Interviewer: The target is a winged helix-turn-helix domain-containing protein from Methylococcaceae, possibly just one domain of it. Its site spans strands, neighboring loops and part of a helix, and the binder is an antibody Fv.

Target sequence: MVGHLCLDTTQQRILVYEEAFHLTSGEYKVLELLMLQTGKVVTKERIAQRLASDGEGISDNAVEIYIHRLRKRIERYGVMIRTVRGLGYLLVAAHD

Starting heavy and light chains: VH: EVQLVESGGGLIQPGGSLRLSCAASGLTFKKSFMHWVRQAPGKGLEWVSVLYSDGNAFYADSVKGRFTISRNNSKNTLYLQMNSLRAEDTAIYYCAREKRLGFDSWGQGTLVTVSS VL: DIQMTQSPSSVSASVGDRVTITCRASQGIYSMLAWYQQKPGKAPQLLIYAASSLQSGVPPRFSGSGSGTDFTLTITSLQPEDFASYYCQQSGDATTLTFGGGTKVEIK

Here is the predicted structure of the unmutated complex.
């Protein structure tokens, strides 16, 4: 659990106050990776790798779009994504 | 209660080296984001360095290549190794713990004076 | 680096006055801004984290607001113990944090 978000890896979902929090498949994959690595830097390359489809790469620009969308969705639940310039991103709880 | 106590400050000549220590208690040190912040006499606060819980370290441009932040988790101690010291490094040096996007615990500071 | 422009640099005020201090970031930092109080000869103390969240033990006359680039610290009824210096600080860039230049609140 980070802020008011709870990761359920068994059911492949995120919960807010014990209810499912709807995300696209890509949004879930990115948020899952960041939540499992809370407090640690996750590189853009690692996020792109997590998002990659069979035989298709993911651009840095696409990763940034996912991060932007997630920031909008999760901030009110006490979770922030901090930019690590030149490397990637860091998920931080803003509330207890 | 979180407590941070800096030590190792003193008078040093330009070009010299000094290692600051920050003894921490009352917190989960290995999971903490730790910072050094300095304040020159009569001036504002200047961020110096951060050490994240995964071991990544970052520095202000003014100290990059000269200062190294590190810690010993078994001793709950943060360090700042300062090499090639300059007069403009003269300041009170604070260690601080970041939690929830704020520095919620600060030491009382240790004075470093770099003077001929 | 993200520049933090803090204003005013000083303000003269009386007990009971409303004091407003502003910080502007050179680029968006969402709500990743903190406010600190520092009395002479003492370490800074956290007042506000995450732009608007009041740190435990801080009197409710202190409040923070703003997001993106423009942020405000407000003291709604200045008390004698509030005469101090105040700093904002951004943490939106995990590699380089920056403080504002500070605001000295002085007795009129």
């Amino acid at each position: 659990m980070v802020g008011h978000l709870c990761l359920d890896t068994t059911q492949q979902r995120i919960l807010v106050y014990e209810e499912a929090f709807h995300l696209t498949s890509g949004e879930y994959k990115v948020l899952e990776l960041l939540m499992l690595q809370t407090g640690k830097v996750v590189t853009k390359e690692r996020i792109a790798q997590r998002l990659a489809s069979d035989g298709e790469g993911i651009s840095d620009n696409a990763v940034e779009i996912y991060i932007h969308r997630l920031r909008k969705r999760i901030e009110r639940y006490g979770v922030m994504i901090r930019t690590v310039r030149g490397l990637g991103y860091l998920l931080v709880a803003a509330h207890d | 209660e979180v407590q941070l106590v800096e030590s190792g400050g003193g008078l040093i000549q330009p070009g010299g080296s000094l290692r600051l220590s920050c003894a921490a208690s009352g917190l989960t040190f290995k999971k903490s984001f730790m910072h050094w912040v300095r304040q020159a006499p009569g001036k504002g606060l200047e961020w110096v360095s951060v050490l994240y819980s995964d071991g990544n370290a970052f520095y202000a441009d003014s100290v990059k290549g000269r200062f190294t932040i590190s810690r010993n988790n078994s001793k709950n101690t943060l360090y700042l190794q300062m090499n090639s010291l300059r007069a403009e490094d003269t300041a009170i040096y604070y260690c601080a713990r970041e939690k929830r996007l704020g520095f919620d615990s600060w030491g009382q500071g240790t004075l470093v004076t770099v003077s001929s | 680096d993200i520049q933090m422009t803090q204003s005013p640099s000083s303000v003269s005020a009386s007990v009971g006055d409303r004091v407003t201090i502003t910080c502007r970031a050179s680029q968006g930092i969402y709500s990743m801004l903190a406010w600190y109080q520092q009395k002479p000869g003492k370490a800074p103390q956290l007042l506000i984290y995450a732009a608007s969240s009041l740190q435990s033990g801080v009197p409710p006359r202190f409040s923070g607001s703003g997001s993106g680039t423009d942020f405000t610290l407000t003291i709604t009824s200045l008390q004698p113990e509030d005469f101090a210096s105040y700093y904002c600080q951004q943490s939106g860039d995990a590699t380089t944090l920056t403080f504002g230049g500070g605001t000295k609140v002085e007795i009129k």

How should the trials be read?

Designer: Every structure and binding effect here is computed, and none is measured. Each substitution is compared with the parent sequence, meaning the best design so far. Numbering runs sequentially along each chain, without an antibody scheme.

Interviewer: What does p.Arg100Lys do in heavy CDR3?

Designer: It ranks about level with the parent sequence, so arginine stays. Both side chains form a salt bridge with target Asp96 and lie against Ala94 and His95. Lysine also reaches target Ala93, without evident benefit. Either positive residue seems to serve.

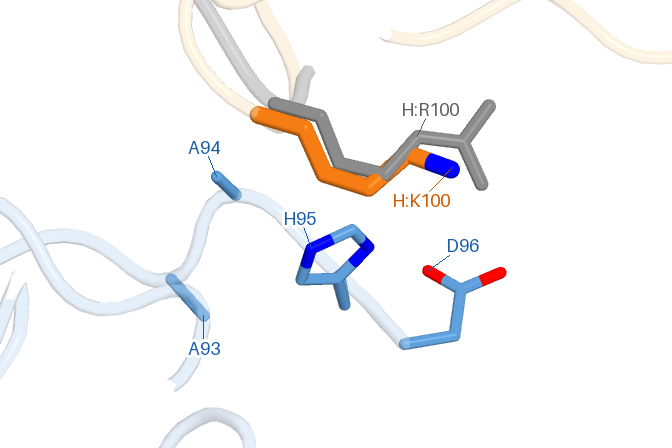
Heavy p.Arg100Lys is shown with target Ala93, Ala94, His95 and Asp96, with the old side chain gray, the new one orange and target residues blue. These views use one predicted model apiece and draw its polar contacts as dashes; the text goes by what most predictions agree on, which may be fewer bonds.

Interviewer: And p.Thr95Ile in light CDR3?

Designer: The calculation strongly disfavors it. Threonine rests against target Val84 and Arg85, while the isoleucine variant cannot be placed reliably. A small polar group may suit this spot better than a larger hydrocarbon.

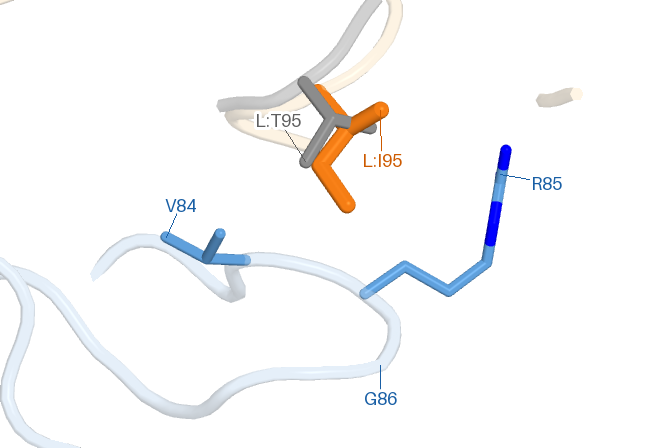
Light p.Thr95Ile is shown with target Val84, Arg85 and Gly86.

Interviewer: How does light p.Ser91Tyr fare in the same loop?

Designer: It ranks lower. Serine's backbone hydrogen-bonds to target Arg82. Tyrosine could in principle keep that bond, so its bulk may be the problem, but the variant's modelled position is too uncertain to tell.

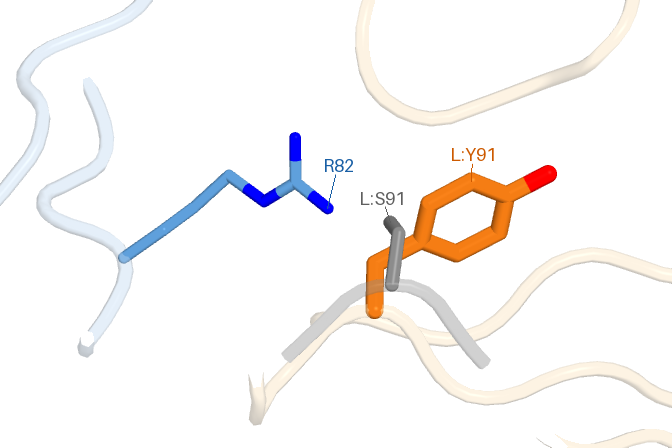
Light p.Ser91Tyr appears beside target Arg82.

Interviewer: What about light p.Ala94Thr?

Designer: It is predicted to destabilize the complex greatly. Alanine nestles against target Arg82 and Val84 and makes a main-chain hydrogen bond with Thr83. No dependable arrangement emerges for threonine, which suggests little room for a branched side chain.

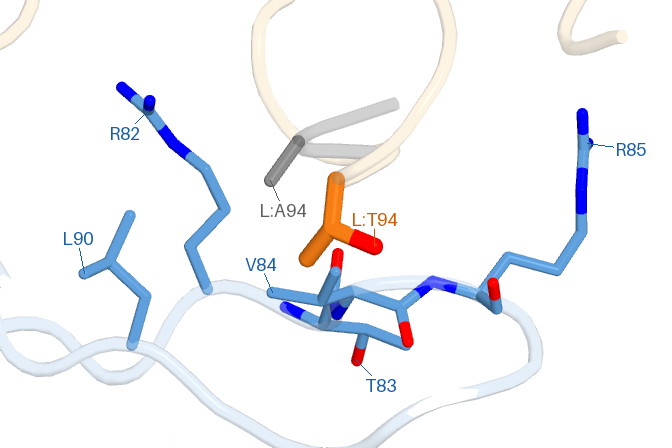
Light p.Ala94Thr is laid onto the parent pose, among target Arg82, Thr83, Val84, Arg85 and Leu90.

Interviewer: And light p.Ala94Asp at that position?

Designer: That ranks far lower too, with no trustworthy placement. Nearby target arginines might seem to invite an acid, but aspartate, like threonine, is larger and more polar than alanine. Both results point to a snug space beside target Val84.

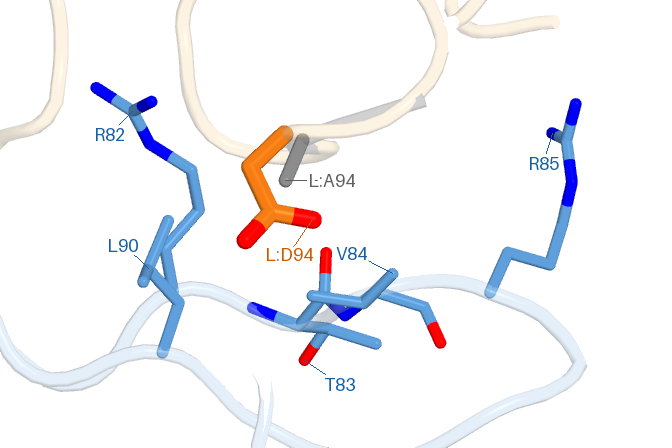
Light p.Ala94Asp is laid onto the parent pose, among target Arg82, Thr83, Val84, Arg85 and Leu90.

Interviewer: What happens with p.Ser53Gln in light CDR2?

Designer: Predicted binding is essentially unchanged, and serine stays. It only grazes target His95, whereas the longer glutamine leans on that residue and hydrogen-bonds to it. The bond may merely repay the cost of immobilizing a flexible side chain.

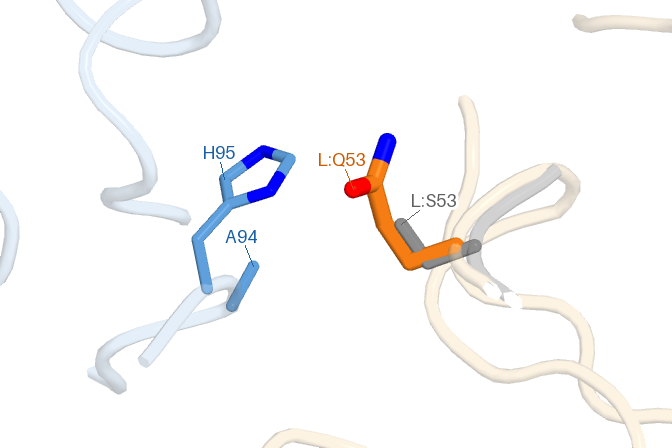
Light p.Ser53Gln is drawn with target Ala94 and His95.

Interviewer: How about p.Phe58Ile in heavy CDR2?

Designer: It is predicted to diminish binding sharply. Phenylalanine covers target Val84, and with isoleucine the docking becomes uncertain. Both are hydrophobic, so the ring's reach or flat shape probably matters.

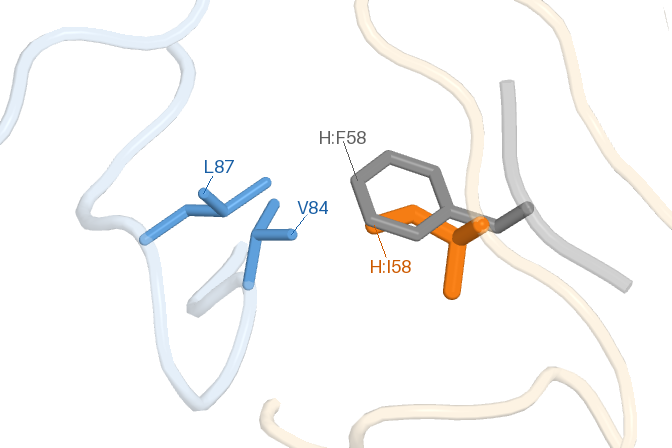
Heavy p.Phe58Ile is shown near target Val84 and Leu87.

Interviewer: What comes of p.Thr96Ser in light CDR3?

Designer: It is favored by the calculation and joins the parent sequence. Threonine hydrogen-bonds to target Arg85, while serine, smaller by a methyl group, hardly reaches it. These contacts do not explain the gain.

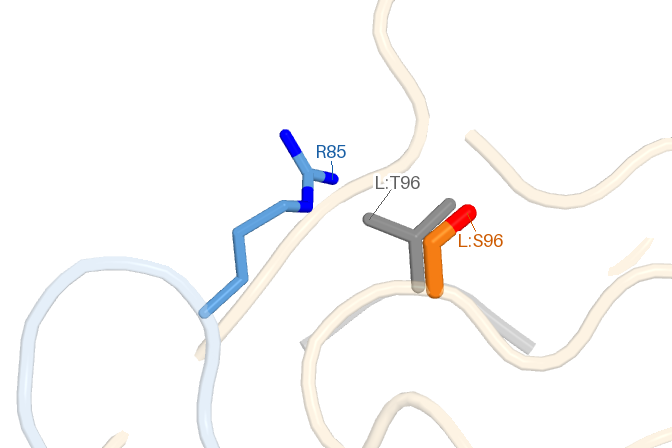
Light p.Thr96Ser appears with target Arg85.

Interviewer: And p.Tyr52Lys in heavy CDR2?

Designer: This trial ranks far lower. Tyrosine sits against target Leu90 in the parent sequence, and the lysine variant has no reliable placement. Trading an aromatic ring for a positive charge near target Arg82 plausibly costs packing and adds repulsion.

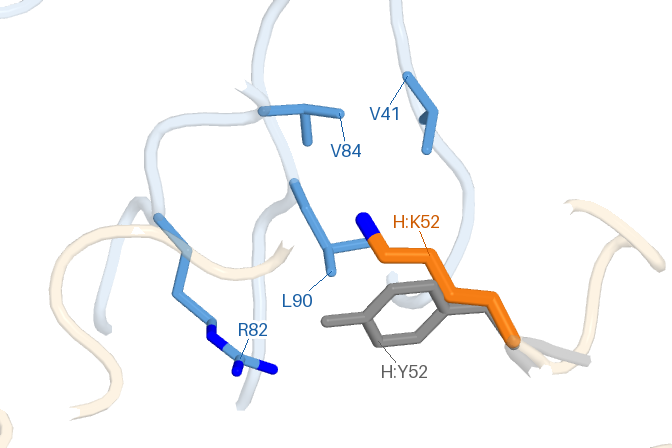
Heavy p.Tyr52Lys is laid onto the parent pose, with target Val41, Arg82, Val84 and Leu90.

Interviewer: What does heavy p.Asp54Trp do nearby?

Designer: It is predicted to destabilize the complex. Aspartate contacts target Lys40 and hydrogen-bonds to the backbone of Val41. Tryptophan spreads over both and target Leu90 but gives up that bond. Heavy Tyr52 also loses target Leu90, and light Gly92 loses its backbone bond to target Thr83, so the large ring may shift the wider interface.

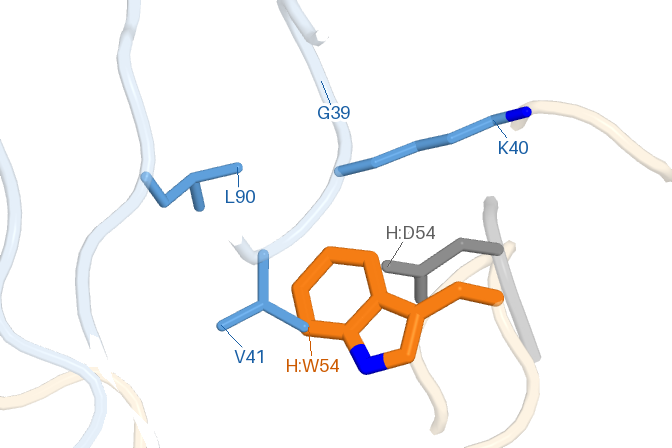
Heavy p.Asp54Trp is drawn with target Gly39, Lys40, Val41 and Leu90.

Interviewer: How does p.Lys99Arg in heavy CDR3 compare?

Designer: It is predicted to boost binding and is carried forward. Lysine has no persistent target contact, while arginine just brushes target Asp96. Its broad charged group may complement that acid, though so faint a contact is thin evidence.

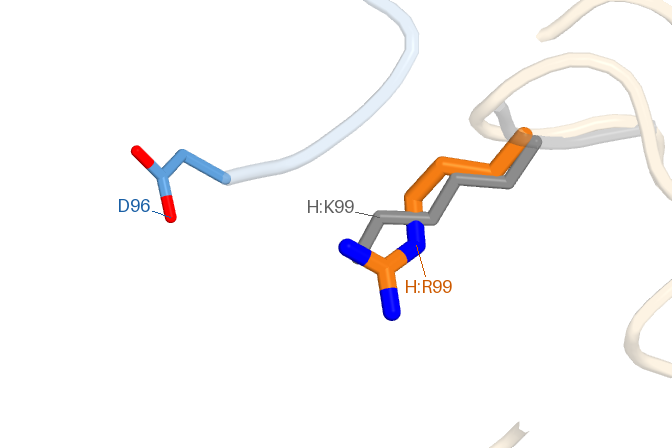
Heavy p.Lys99Arg is shown with target Asp96.

Interviewer: What about p.Asp93Ser in light CDR3?

Designer: The calculation disfavors it. Aspartate's salt bridge with target Arg85 gives way to glancing contacts with Arg82 and Thr83. Target Arg85 also loses its salt bridge with light Asp1 and hydrogen bond with light Thr95, and heavy Tyr52 no longer bonds to target Arg82. The aspartate appears to support a polar network.

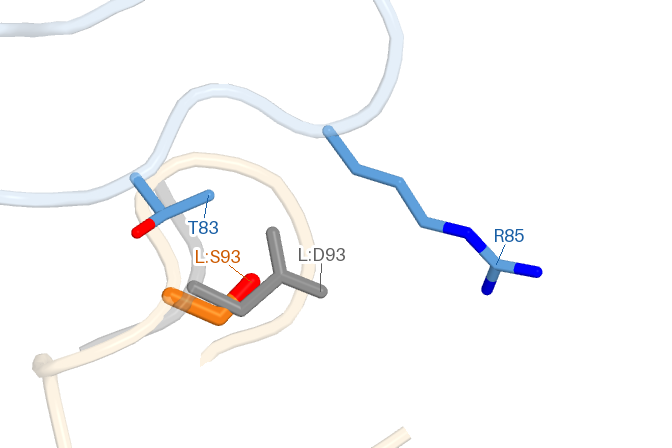
Light p.Asp93Ser appears with target Thr83 and Arg85.

Interviewer: And p.Ala50Gln in light CDR2?

Designer: It ranks much lower. Alanine scarcely meets target Ala94, whereas glutamine presses against both that residue and target Met80. The added contact does not explain the drop, although burying a polar amide against nonpolar groups could be costly.

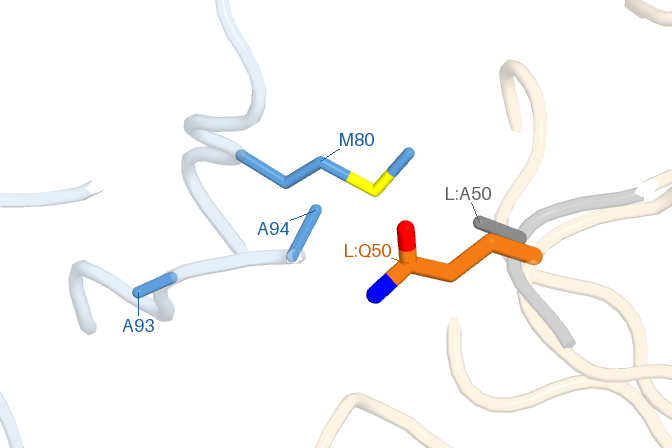
Light p.Ala50Gln is drawn with target Met80, Ala93 and Ala94.

Interviewer: What is the result for light p.Asp93Glu?

Designer: Binding is predicted to diminish greatly. Glutamate keeps the salt bridge with target Arg85, but light Thr95 loses its hydrogen bond to that arginine. Serine loses that bond too and suffers less, so the contacts are an incomplete explanation. I infer that the charge helps, but extra length is harder to accommodate than a missing charge.

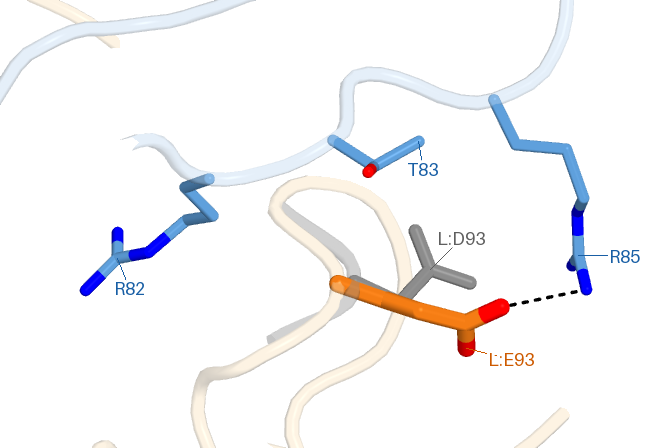
Light p.Asp93Glu is shown with target Arg82, Thr83 and Arg85.

Interviewer: How does p.Gly92Tyr fare in light CDR3?

Designer: It is predicted to stabilize the complex and is kept. Glycine offers only a main-chain hydrogen bond with target Thr83. Tyrosine preserves it, lies against target Arg71 and Thr83, and hydrogen-bonds to both. Heavy Arg100 also gains packing with target Asp96, and light Met32 with target Ile81. The hydroxyl-bearing ring seems to fill available space between helix and strand.

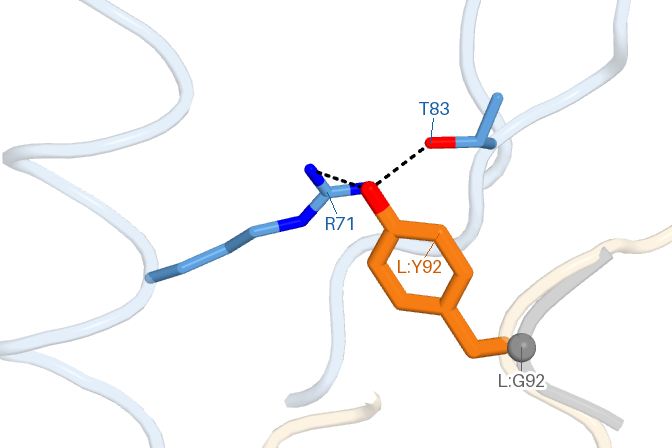
Light p.Gly92Tyr appears with target Arg71 and Thr83.

Interviewer: Which design ranks highest overall?

Designer: The one combining light p.Thr96Ser, heavy p.Lys99Arg and light p.Gly92Tyr. It ranks far higher than the start, and its interface is predicted with confidence.

Final heavy and light chains: VH: EVQLVESGGGLIQPGGSLRLSCAASGLTFKKSFMHWVRQAPGKGLEWVSVLYSDGNAFYADSVKGRFTISRNNSKNTLYLQMNSLRAEDTAIYYCARERRLGFDSWGQGTLVTVSS VL: DIQMTQSPSSVSASVGDRVTITCRASQGIYSMLAWYQQKPGKAPQLLIYAASSLQSGVPPRFSGSGSGTDFTLTITSLQPEDFASYYCQQSYDATSLTFGGGTKVEIK

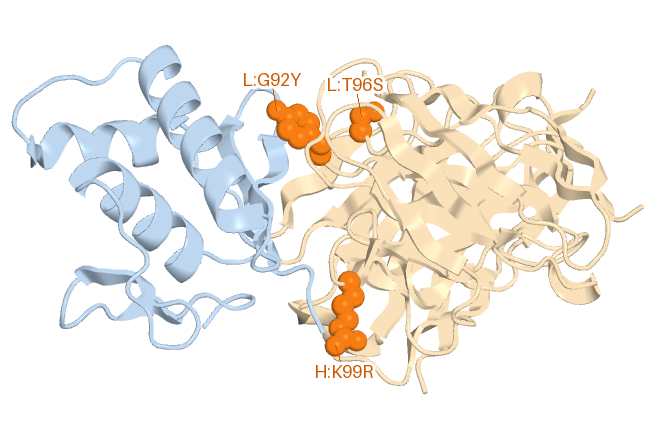
The whole final complex is shown with the target pale blue, the binder pale orange and the side chains that differ from the start as orange spheres.

Interviewer: What does this target want from a binder?

Designer: The predictions favor a light CDR3 fitted closely along target Arg82 to Arg85. On the light chain, that means small Ser91 and Ala94, tyrosine at 92, a short acid at 93, threonine over isoleucine at 95 and serine at 96.

On the heavy chain, they favor aromatic Tyr52 and Phe58 against target Leu90 and Val84, compact Asp54 for its bond to the target backbone, arginine at 99, and either arginine or lysine at 100 facing target Asp96. Heavy Glu98 pairs with target Arg82, and heavy Phe33, heavy Leu101 and light Met32 supply nonpolar packing, though no trial tests them.

The predictions argue against the larger residues tried at light 50, 91, 93, 94 and 95 and heavy 54, and against removing the rings at heavy 52 and 58. Extra contact alone is no assurance of better predicted binding: added bulk seems to help where it suits the neighboring chemistry and leaves existing backbone bonds intact.